# Mutating a nanobody against a Chitinophagaceae cAMP-binding domain

The target was a cAMP-binding domain from Chitinophagaceae, belonging to a CRP protein or a regulatory subunit of a cAMP-dependent protein kinase.

Target sequence: MVDYELLIASGAVVRTFAKGAFIVKEGSIAKFFFQVVSGEVKMVNTGENGQEFIQGIFTAGQSFAEPPMFLQMKYPASAVAITDCEVVVLEKSRFIELLRANFDVQLQLVETLSQRLYFKSVMAREISLYDAGHRIITLIDFLKERDGFLKEVLYPVTLTRQQIADLTGLRVETVIRAIRFLADKELVQKGRKIYR

Starting nanobody (VHH): QLQLVESGGGLVQAGGSMRLSCAASGTLSIHIMGWHRQAPGKQRELVARIVEEVADYDDSVKGRFTISRDNTKNTVYLQMNSLKVEDTAVYYCAARVSKISRGSLTYTDYWGQGTQVTVSS

The two are predicted to dock like this:
């Protein structure tokens, strides 16, 4: 997201977190920008049933948990180290100063937020109007178009079944069954790989 | 962060061949790699892109250029044959890193510094 050396120059500190450690806790006030230097971080909720909802997994170069910081709200999910991690941490006020001084970083942030909003709009219509198979095909066609591939080119689906589930709002079991149904119809299957 | 370094550019006679290389350094998983070019006074335009083993080409280079990818070296190549004067441009390596979380699909594009290809008549 943001160049490491620019973050350090702006007053960021690198913190280490052992596997399983909380980086932020759900319900605490958001005061910091976070970006992974090494390792893996998950954003997670624990439901009333005790089940974890993983909001996302973040690796080197990826920022996380910044929306509640901008909105001056509490973290709606916890950030937990999946592995031993190094995370660069920058106070909100210093991050805002960094944005003021670096228009290119502002544009990148706007683009990232715009991409999230646009994708959610596409999928919100699909979730409310269409079945599982249609959602999966819409997602794949969306990716193919964004990657700029011609309609007649057979595009390889690089998403895992779990990633498709996360993006469509389906359970992974439903995705697996739907892909089997779509095979040799709207998808082309060659071994373990699927194409559209 | 991801850094892309191009190599292989230079001067070549029309009808000749040249191979460009682009090495990616960093820990990010790269979804798509490709080549773009920018001739003087023109906008940057696609040349070729590759996802896994599947390549797609601009019509102007089909049959003459071949893109390939070595995932073990995290490197993409552009073999340019039957070069024409109009192929003269700065060639840029591009990589797209997709970021996936629940209900969110975003990407970041990374660009190399460019390598000059000059085709003389």
């Amino acid at each position: 997201m943001v160049d490491y050396e620019l973050l350090i120059a702006s007053g960021a500190v690198v913190r280490t977190f052992a596997k399983g450690a909380f980086i932020v806790k759900e319900g605490s006030i958001a005061k910091f920008f976070f970006q992974v230097v090494s390792g893996e971080v998950k954003m997670v909720n624990t439901g009333e049933n005790g089940q974890e909802f993983i909001q996302g997994i973040f690796t080197a170069g990826q920022s996380f948990a910044e929306p509640p910081m901008f909105l001056q709200m509490k973290y709606p999910a916890s950030a937990v180290a999946i592995t031993d991690c190094e995370v660069v941490v920058l106070e909100k006020s210093r991050f805002i100063e960094l944005l003021r001084a670096n228009f290119d970083v502002q544009l990148q942030l706007v683009e990232t937020l715009s991409q999230r909003l646009y994708f959610k709009s596409v999928m919100a219509r699909e979730i409310s109007l269409y079945d599982a198979g249609h959602r999966i095909i819409t997602l794949i066609d969306f990716l193919k178009e964004r990657d700029g591939f011609l309609k007649e080119v057979l595009y390889p689906v690089t998403l895992t079944r779990q990633q498709i589930a996360d993006l469509t709002g389906l359970r992974v079991e439903t995705v697996i069954r739907a892909i089997r149904f779509l095979a040799d119809k709207e998808l082309v299957q060659k071994g373990r790989k699927i194409y559209r | 962060q991801l850094q892309l370094v191009e190599s292989g550019g230079g001067l070549v006679q029309a009808g000749g061949s040249m191979r460009l290389s682009c090495a990616a350094s960093g820990t990010l998983s790269i979804h798509i790699m490709g080549w773009h070019r920018q001739a003087p006074g023109k906008q940057r335009e696609l040349v070729a892109r590759i996802v896994e083993e599947v390549a797609d080409y601009d019509d102007s280079v089909k049959g003459r250029f071949t893109i390939s990818r070595d995932n073990t070296k995290n490197t993409v190549y552009l073999q340019m044959n039957s070069l024409k004067v109009e192929d003269t441009a700065v060639y840029y390596c591009a990589a797209r890193v997709s970021k996936i979380s629940r209900g969110s699909l975003t990407y970041t594009d990374y660009w190399g510094q460019g390598t000059q290809v000059t085709v003389s008549s």

Residues are numbered sequentially along each chain, without an antibody numbering scheme. The nanobody's CDR1 and CDR2 met a target surface around Asp147, Phe149 and Pro156, while its Glu52 and Glu53 formed salt bridges with target Lys193. CDR3 lay across target helices bearing Gln115, Phe119, Phe142 and Leu167.

All structures here were modelled, so every effect on binding is a prediction and not a measurement. Each variant was built on, and compared with, the best design so far, called the template.

## Val54 to Ile and Arg96 to Lys

In CDR2, Val54, which rested on target Pro156, became Ile. In CDR3, Lys replaced Arg96, which had a salt bridge to target Asp147 and a hydrogen bond to the backbone of target Arg146.

The variant ranked lower and could not be placed reliably on the target. Both mutations were conservative, and either could have been responsible.

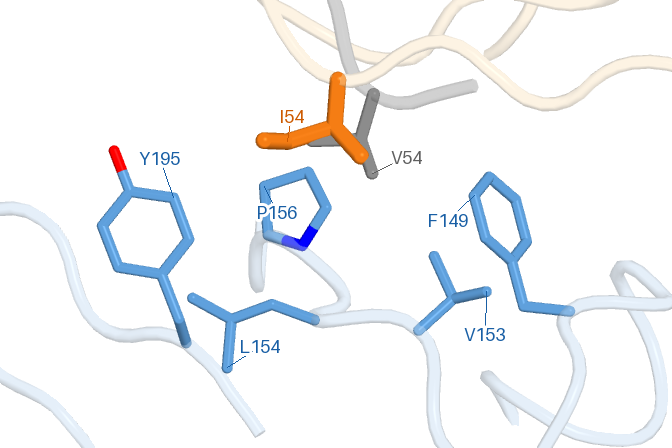
Val54 to Ile, with the old side chain gray, the new one orange and target residues, including Phe149 and Pro156, blue. In every panel, a dashed line is a polar contact in that particular model; the discussion ignores those that don't recur across predictions.

## Leu105 to Phe

Leu105 of CDR3, lodged against target Phe119, Phe142 and Leu143, was changed to Phe. Predicted binding was about the same, and Leu stayed. The ring met the same partners, suggesting that this hydrophobic patch accepted aliphatic and aromatic side chains alike.

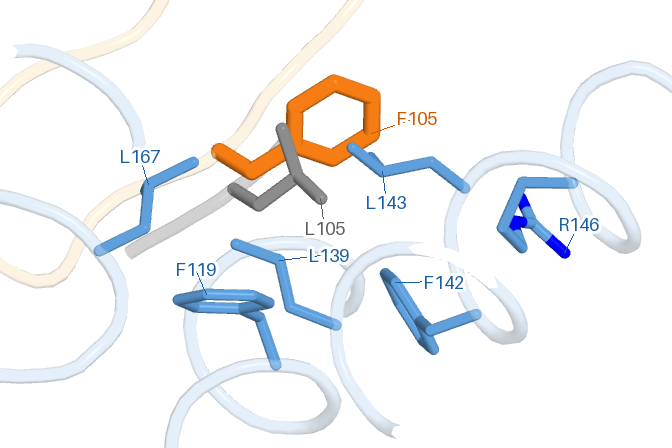
Leu105 to Phe beside target Phe119, Phe142 and Leu143.

## Val51 to Ala

Val51 of CDR2, which touched target Phe149 and Pro156, was shortened to Ala. The ranking hardly moved, so the template kept Val. Ala still reached both residues, and binder Glu52 and Glu53 gained packing on target Pro156 and Tyr195, perhaps offsetting the lost methyl groups.

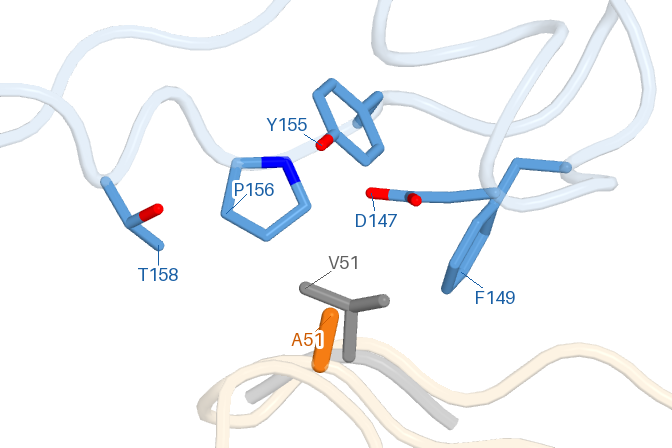
Val51 to Ala near target Phe149 and Pro156.

## Arg96 to Tyr and Ile100 to Leu

Tyr replaced Arg96, the partner of target Asp147, and Leu replaced Ile100, a CDR3 residue lying against target Gln163 and Leu167.

This pair ranked below the template, with no dependable bound structure. Tyr cannot form a salt bridge, which is a plausible cause, although the altered branching at position 100 may also have mattered.

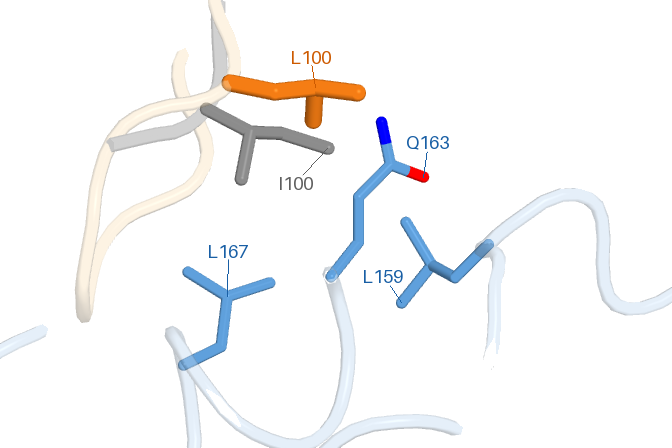
Ile100 to Leu, with the variant overlaid on the template's pose, near target Gln163 and Leu167.

## Val54 to Trp

Val54, in contact with target Pro156, was mutated alone to Trp. Predicted binding was weaker, and the binding geometry was uncertain. The indole may have been too bulky for a position that had accommodated a small hydrophobic side chain.

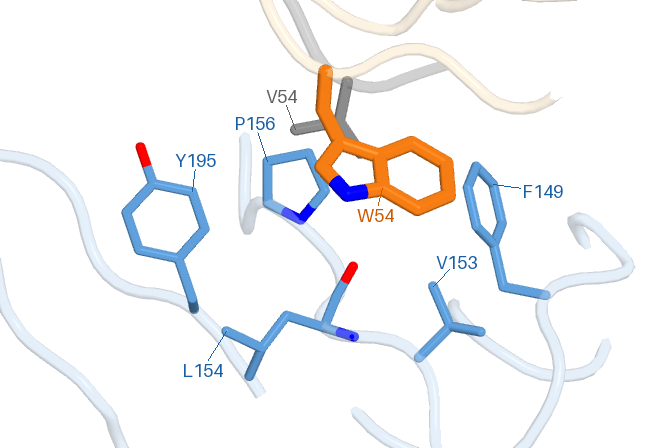
Val54 to Trp with target Phe149, Pro156 and Tyr195.

## Lys99 to Thr and Tyr107 to Ser

In CDR3, Lys99, which touched target Gln62, became Thr. Ser replaced Tyr107, which lay against target Gln115 and Arg146 and hydrogen-bonded to Gln115 through its own backbone.

The variant ranked about level and was not kept. Thr99 added a hydrogen bond to target Gln62, while Ser107 retained the backbone bond but lost the ring's packing. A gain and a loss may have cancelled, or both may have been minor.

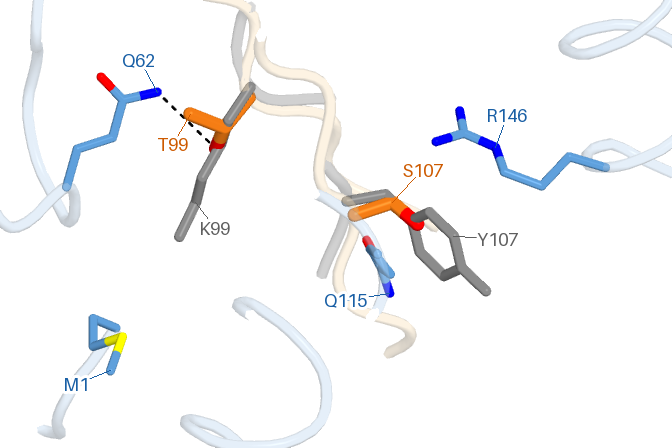
Tyr107 to Ser and Lys99 to Thr with target Gln62, Gln115 and Arg146.

## Ser98 to Asn

Ser98 of CDR3, which had no persistent contact with the target, became Asn. The modelled interface improved greatly, and this variant became the template.

Asn98 formed a hydrogen bond to target Arg146. Its amide extends farther than a serine hydroxyl and probably bridged a gap, though it may also have influenced the shape of the loop.

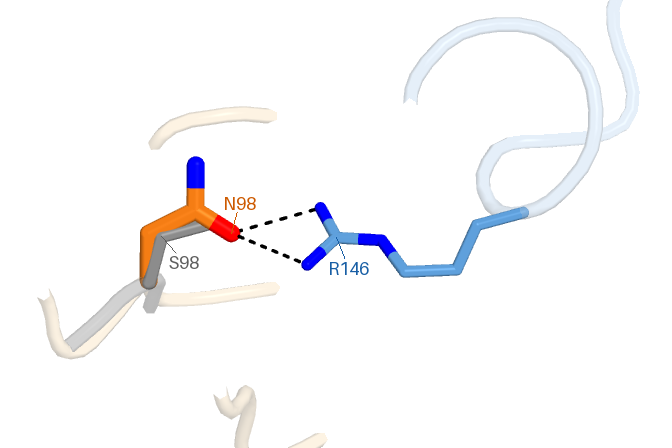
Ser98 to Asn next to target Arg146.

## Lys99 to His and Leu105 to Tyr

In the new template, Lys99 touched target Phe58, hydrogen-bonded to the backbone of target Ser63 and sat near the like charge of target Arg116. It became His, while Leu105, on the hydrophobic patch, became Tyr.

Predicted binding was stronger, and both mutations were carried forward. His99 lay against target Gln62, and Tyr105 kept the leucine's partners. Easing charge repulsion may have helped, but neither mutation was tested alone. The gain came despite the loss of the Asn98 hydrogen bond and of a salt bridge from binder Arg102 to target Asp166.

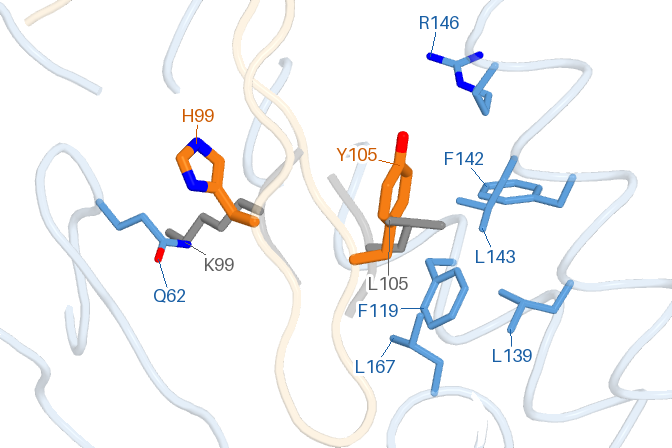
Leu105 to Tyr and Lys99 to His with target Gln62, Phe119, Phe142 and Leu143.

## Arg102 to Leu and Tyr107 to Gly

Leu replaced Arg102, which now only grazed target Ile54, Gln55 and Asp166. Gly replaced Tyr107, whose side chain rested on target Gln115 and Arg146 and hydrogen-bonded to the latter.

The modelled interface deteriorated. Leu102 found contacts with target Gln55, Phe58 and Lys120, but Gly107 kept only its backbone bond, and binder Gly103 lost its backbone bond to target Asp166. Exchanging a ring for flexible glycine may have loosened CDR3, though Leu102 could share the blame.

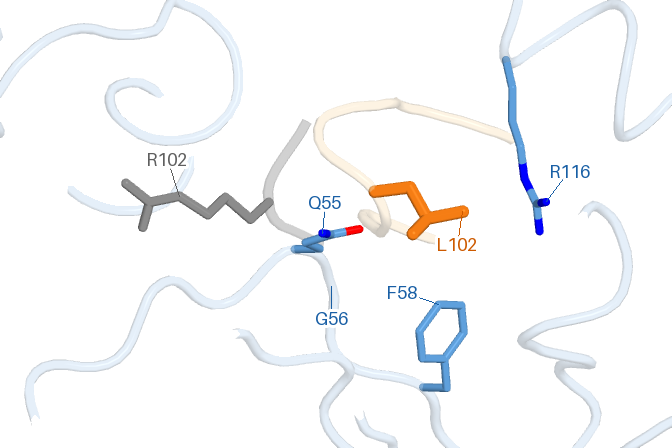
Arg102 to Leu, with the template overlaid on the variant's pose, near target Gln55 and Phe58.

## Val51 to Leu

Val51, still against target Phe149 and Pro156, was lengthened to Leu. The variant ranked lower. Leu additionally reached target Tyr155 and Thr158, while binder His31 lost its packing on Thr158. Since Ala had been tolerated, the larger side chain probably crowded its neighbours. Touching more of the target need not mean fitting it better.

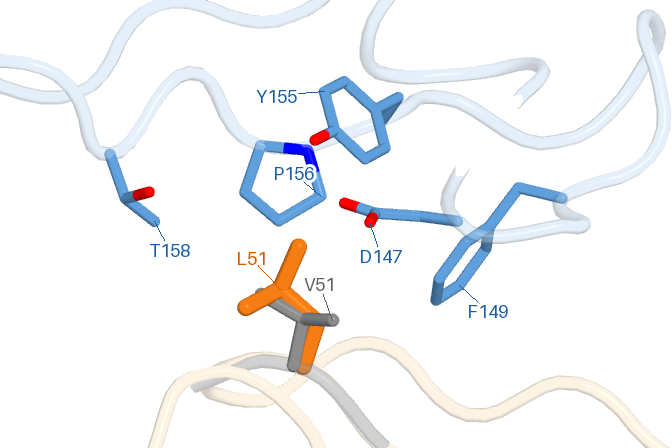
Val51 to Leu among target Phe149, Tyr155, Pro156 and Thr158.

## Ile32 to Val and His99 to Lys

Ile32 of CDR1, which touched target Asp147 and Phe149, was trimmed to Val, and His99, against target Gln62, returned to Lys.

Predicted binding weakened. Val32 no longer reached target Phe149, while Lys99 still met Gln62. The lost hydrophobic contact, the restored positive charge or both could explain the decline.

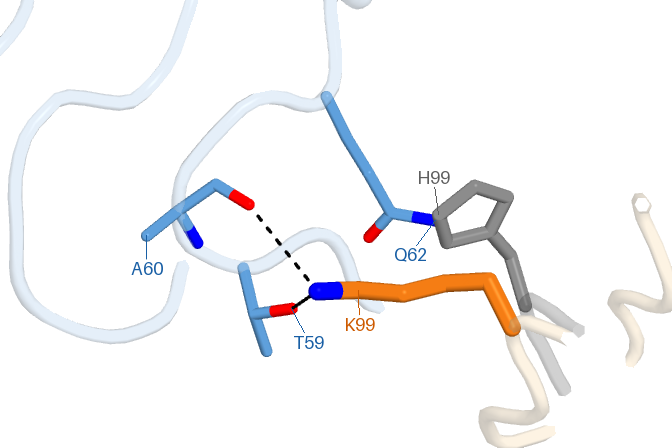
His99 to Lys near target Thr59, Ala60 and Gln62.

## Asp56 to Tyr, Arg96 to Glu and Ser104 to Tyr

Tyr replaced both Asp56, a CDR2 residue that touched target Phe149 and bonded to the Leu150 backbone, and Ser104, which skimmed target Phe119 and Leu167. Arg96, paired with target Asp147, became Glu.

The variant ranked far lower and yielded no trustworthy pose. Glu96 would be expected to turn attraction to target Asp147 into repulsion, although the bulky tyrosines may also have interfered.

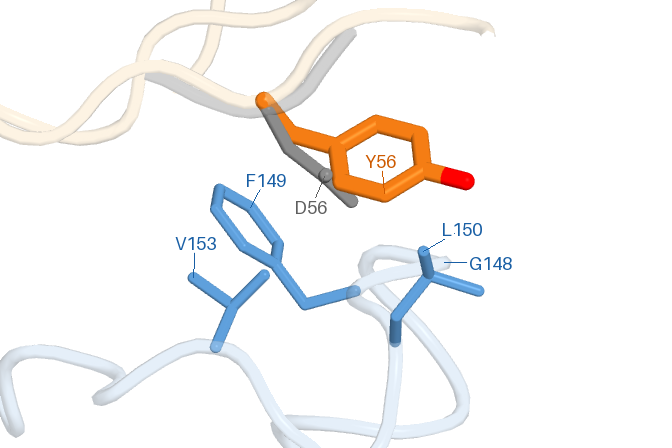
Asp56 to Tyr, with the variant overlaid on the template's pose, near target Phe149 and Leu150.

## Ile32 to Phe and Arg49 to Tyr

Ile32, on target Asp147 and Phe149, became Phe. Tyr replaced Arg49 of CDR2, which lay along target residues 147 to 149 and hydrogen-bonded to the backbones of Asp147 and Gly148.

The modelled interface deteriorated sharply. Tyr49 kept the bond to target Gly148 but lost contact with Asp147, and Phe32 missed target Phe149. Rigid rings may have followed this turn of the target less well than the side chains they replaced.

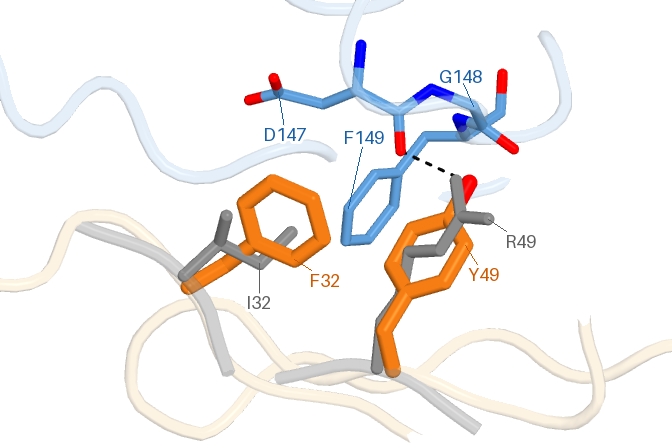
Arg49 to Tyr and Ile32 to Phe with target Asp147, Gly148 and Phe149.

## His31 to Tyr, Arg49 to Gln and Tyr107 to Gln

His31 of CDR1, which hydrogen-bonded to target Asp147 and touched target Thr158, became Tyr. Gln replaced both Arg49, on the target's Asp147 turn, and Tyr107, on target Gln115 and Arg146.

Predicted binding was much weaker, and the complex was too uncertain for its contacts to be read. Disturbing His31 and Arg49 together may have undone the hold on target Asp147, but the mutations' effects could not be separated.

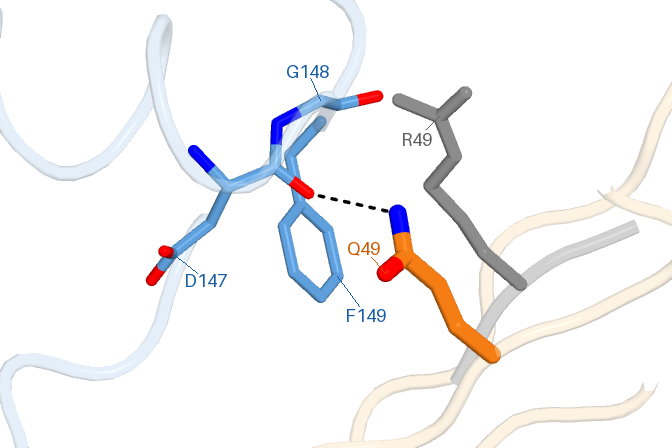
Arg49 to Gln beside target Asp147, Gly148 and Phe149.

## Arg49 to Pro, His99 to Ser and Ser101 to Asp

Arg49, bonded to the target backbone, became Pro, and His99, on target Gln62, became Ser. Asp replaced Ser101, which touched target Gly56 and Ile57 and bonded to the latter's backbone.

This variant fell far below the template in rank. None of the new residues held a lasting contact, the nanobody shifted, and its Glu53 lost its bonds to target Lys193 and Tyr195. Proline cannot donate hydrogen bonds as arginine does, one possible cause among several.

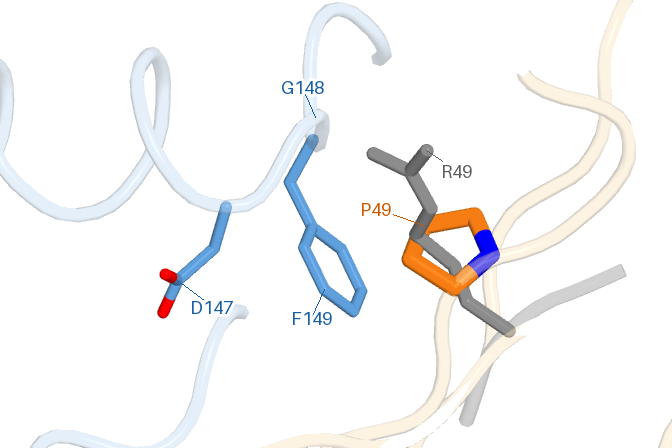
Arg49 to Pro with target Asp147, Gly148 and Phe149.

## Asp56 to Asn, His99 to Phe and Thr106 to Tyr

Asp56, in contact with target Phe149 and the Leu150 backbone, became Asn. His99, on target Gln62, became Phe, and Thr106, on target Gln115 and Arg116, became Tyr.

The variant ranked higher and became the template. Asn56 bonded to the backbone of target Gly148, which binder Arg49 released, and Phe99 stayed on target Gln62. Tyr106 extended its packing to target Thr112. Broader coverage of that helix may have helped, but the gain belonged to the set as a whole.

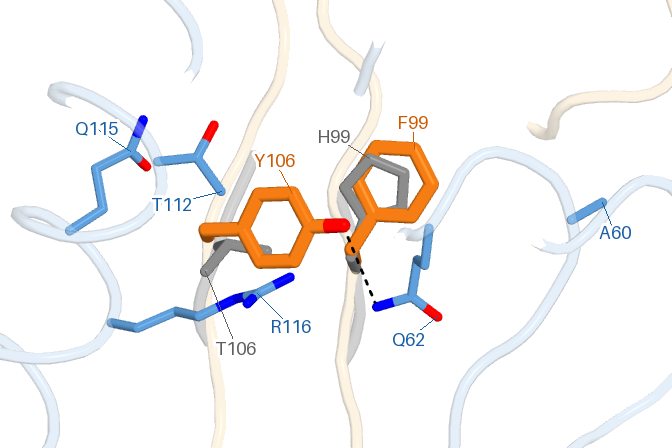
Thr106 to Tyr and His99 to Phe with target Gln62, Thr112, Gln115 and Arg116.

## Ile32 to Val

Ile32, which in this template touched only target Asp147, was changed alone to Val. Predicted binding was essentially unchanged, and Ile remained.

Val made the same contact, so the extra methyl group seemed dispensable here. This hinted that Lys99 had caused the earlier decline with Val32, although in that template Ile32 had also had a contact with target Phe149 to lose.

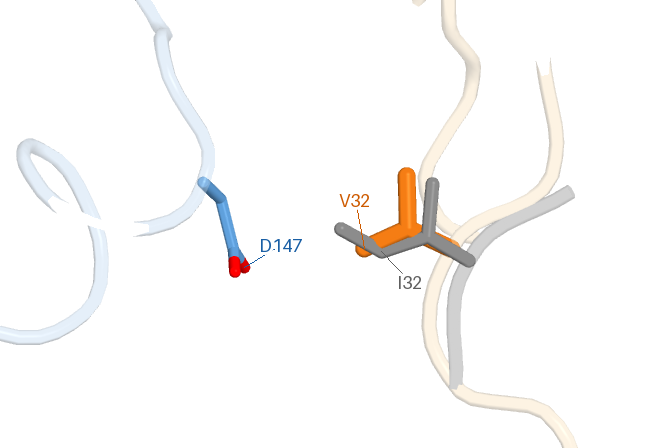
Ile32 to Val next to target Asp147.

## Tyr105 to Gly and Tyr106 to Ser

Tyr105, on target Phe119, Phe142 and Leu143, became Gly. Tyr106, along target Thr112, Gln115 and Arg116, became Ser.

The modelled interface deteriorated severely. Gly105 offered only a backbone hydrogen bond to target Arg146, and Ser106 touched only target Gln115. Removing both rings probably left the hydrophobic patch and the adjoining helix face poorly covered.

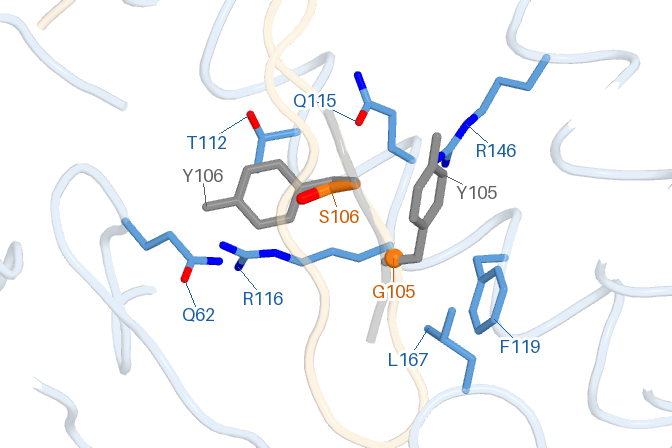
Tyr105 to Gly and Tyr106 to Ser with target Thr112, Gln115, Arg116 and Phe119.

## The final design

The best design combined Asp56 to Asn, Ser98 to Asn, Lys99 to Phe, Leu105 to Tyr and Thr106 to Tyr. It ranked far higher than the start, and its interface was predicted with confidence.

Final sequence: QLQLVESGGGLVQAGGSMRLSCAASGTLSIHIMGWHRQAPGKQRELVARIVEEVANYDDSVKGRFTISRDNTKNTVYLQMNSLKVEDTAVYYCAARVNFISRGSYYYTDYWGQGTQVTVSS

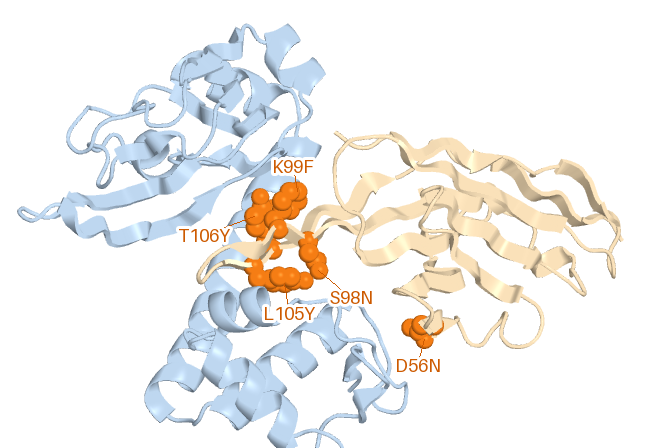
The final complex, with the target pale blue, the nanobody pale orange and side chains that differ from the start as orange spheres.

## What this target wants from a binder

The predictions favored polar partners around target Asp147: binder His31 bonding to it, Arg49 holding its backbone and Arg96 pairing with its charge. Every variant that replaced either arginine ranked lower, though always alongside other mutations. Near target Phe149 and Pro156, they favored small hydrophobic residues at binder positions 51 and 54. Binder Glu52 and Glu53 complemented target Lys193 but were never varied.

In CDR3, the clearest single gain came from Asn98, although its hydrogen bond did not persist and the final contacts do not explain its role. The predictions also favored a large hydrophobic or aromatic residue at 105 and, as a set, Asn56 in CDR2 with Phe99 and Tyr106. They argued against enlarging positions 51 and 54, giving up the arginines beside target Asp147, and stripping the large side chains from 105 and 106 together.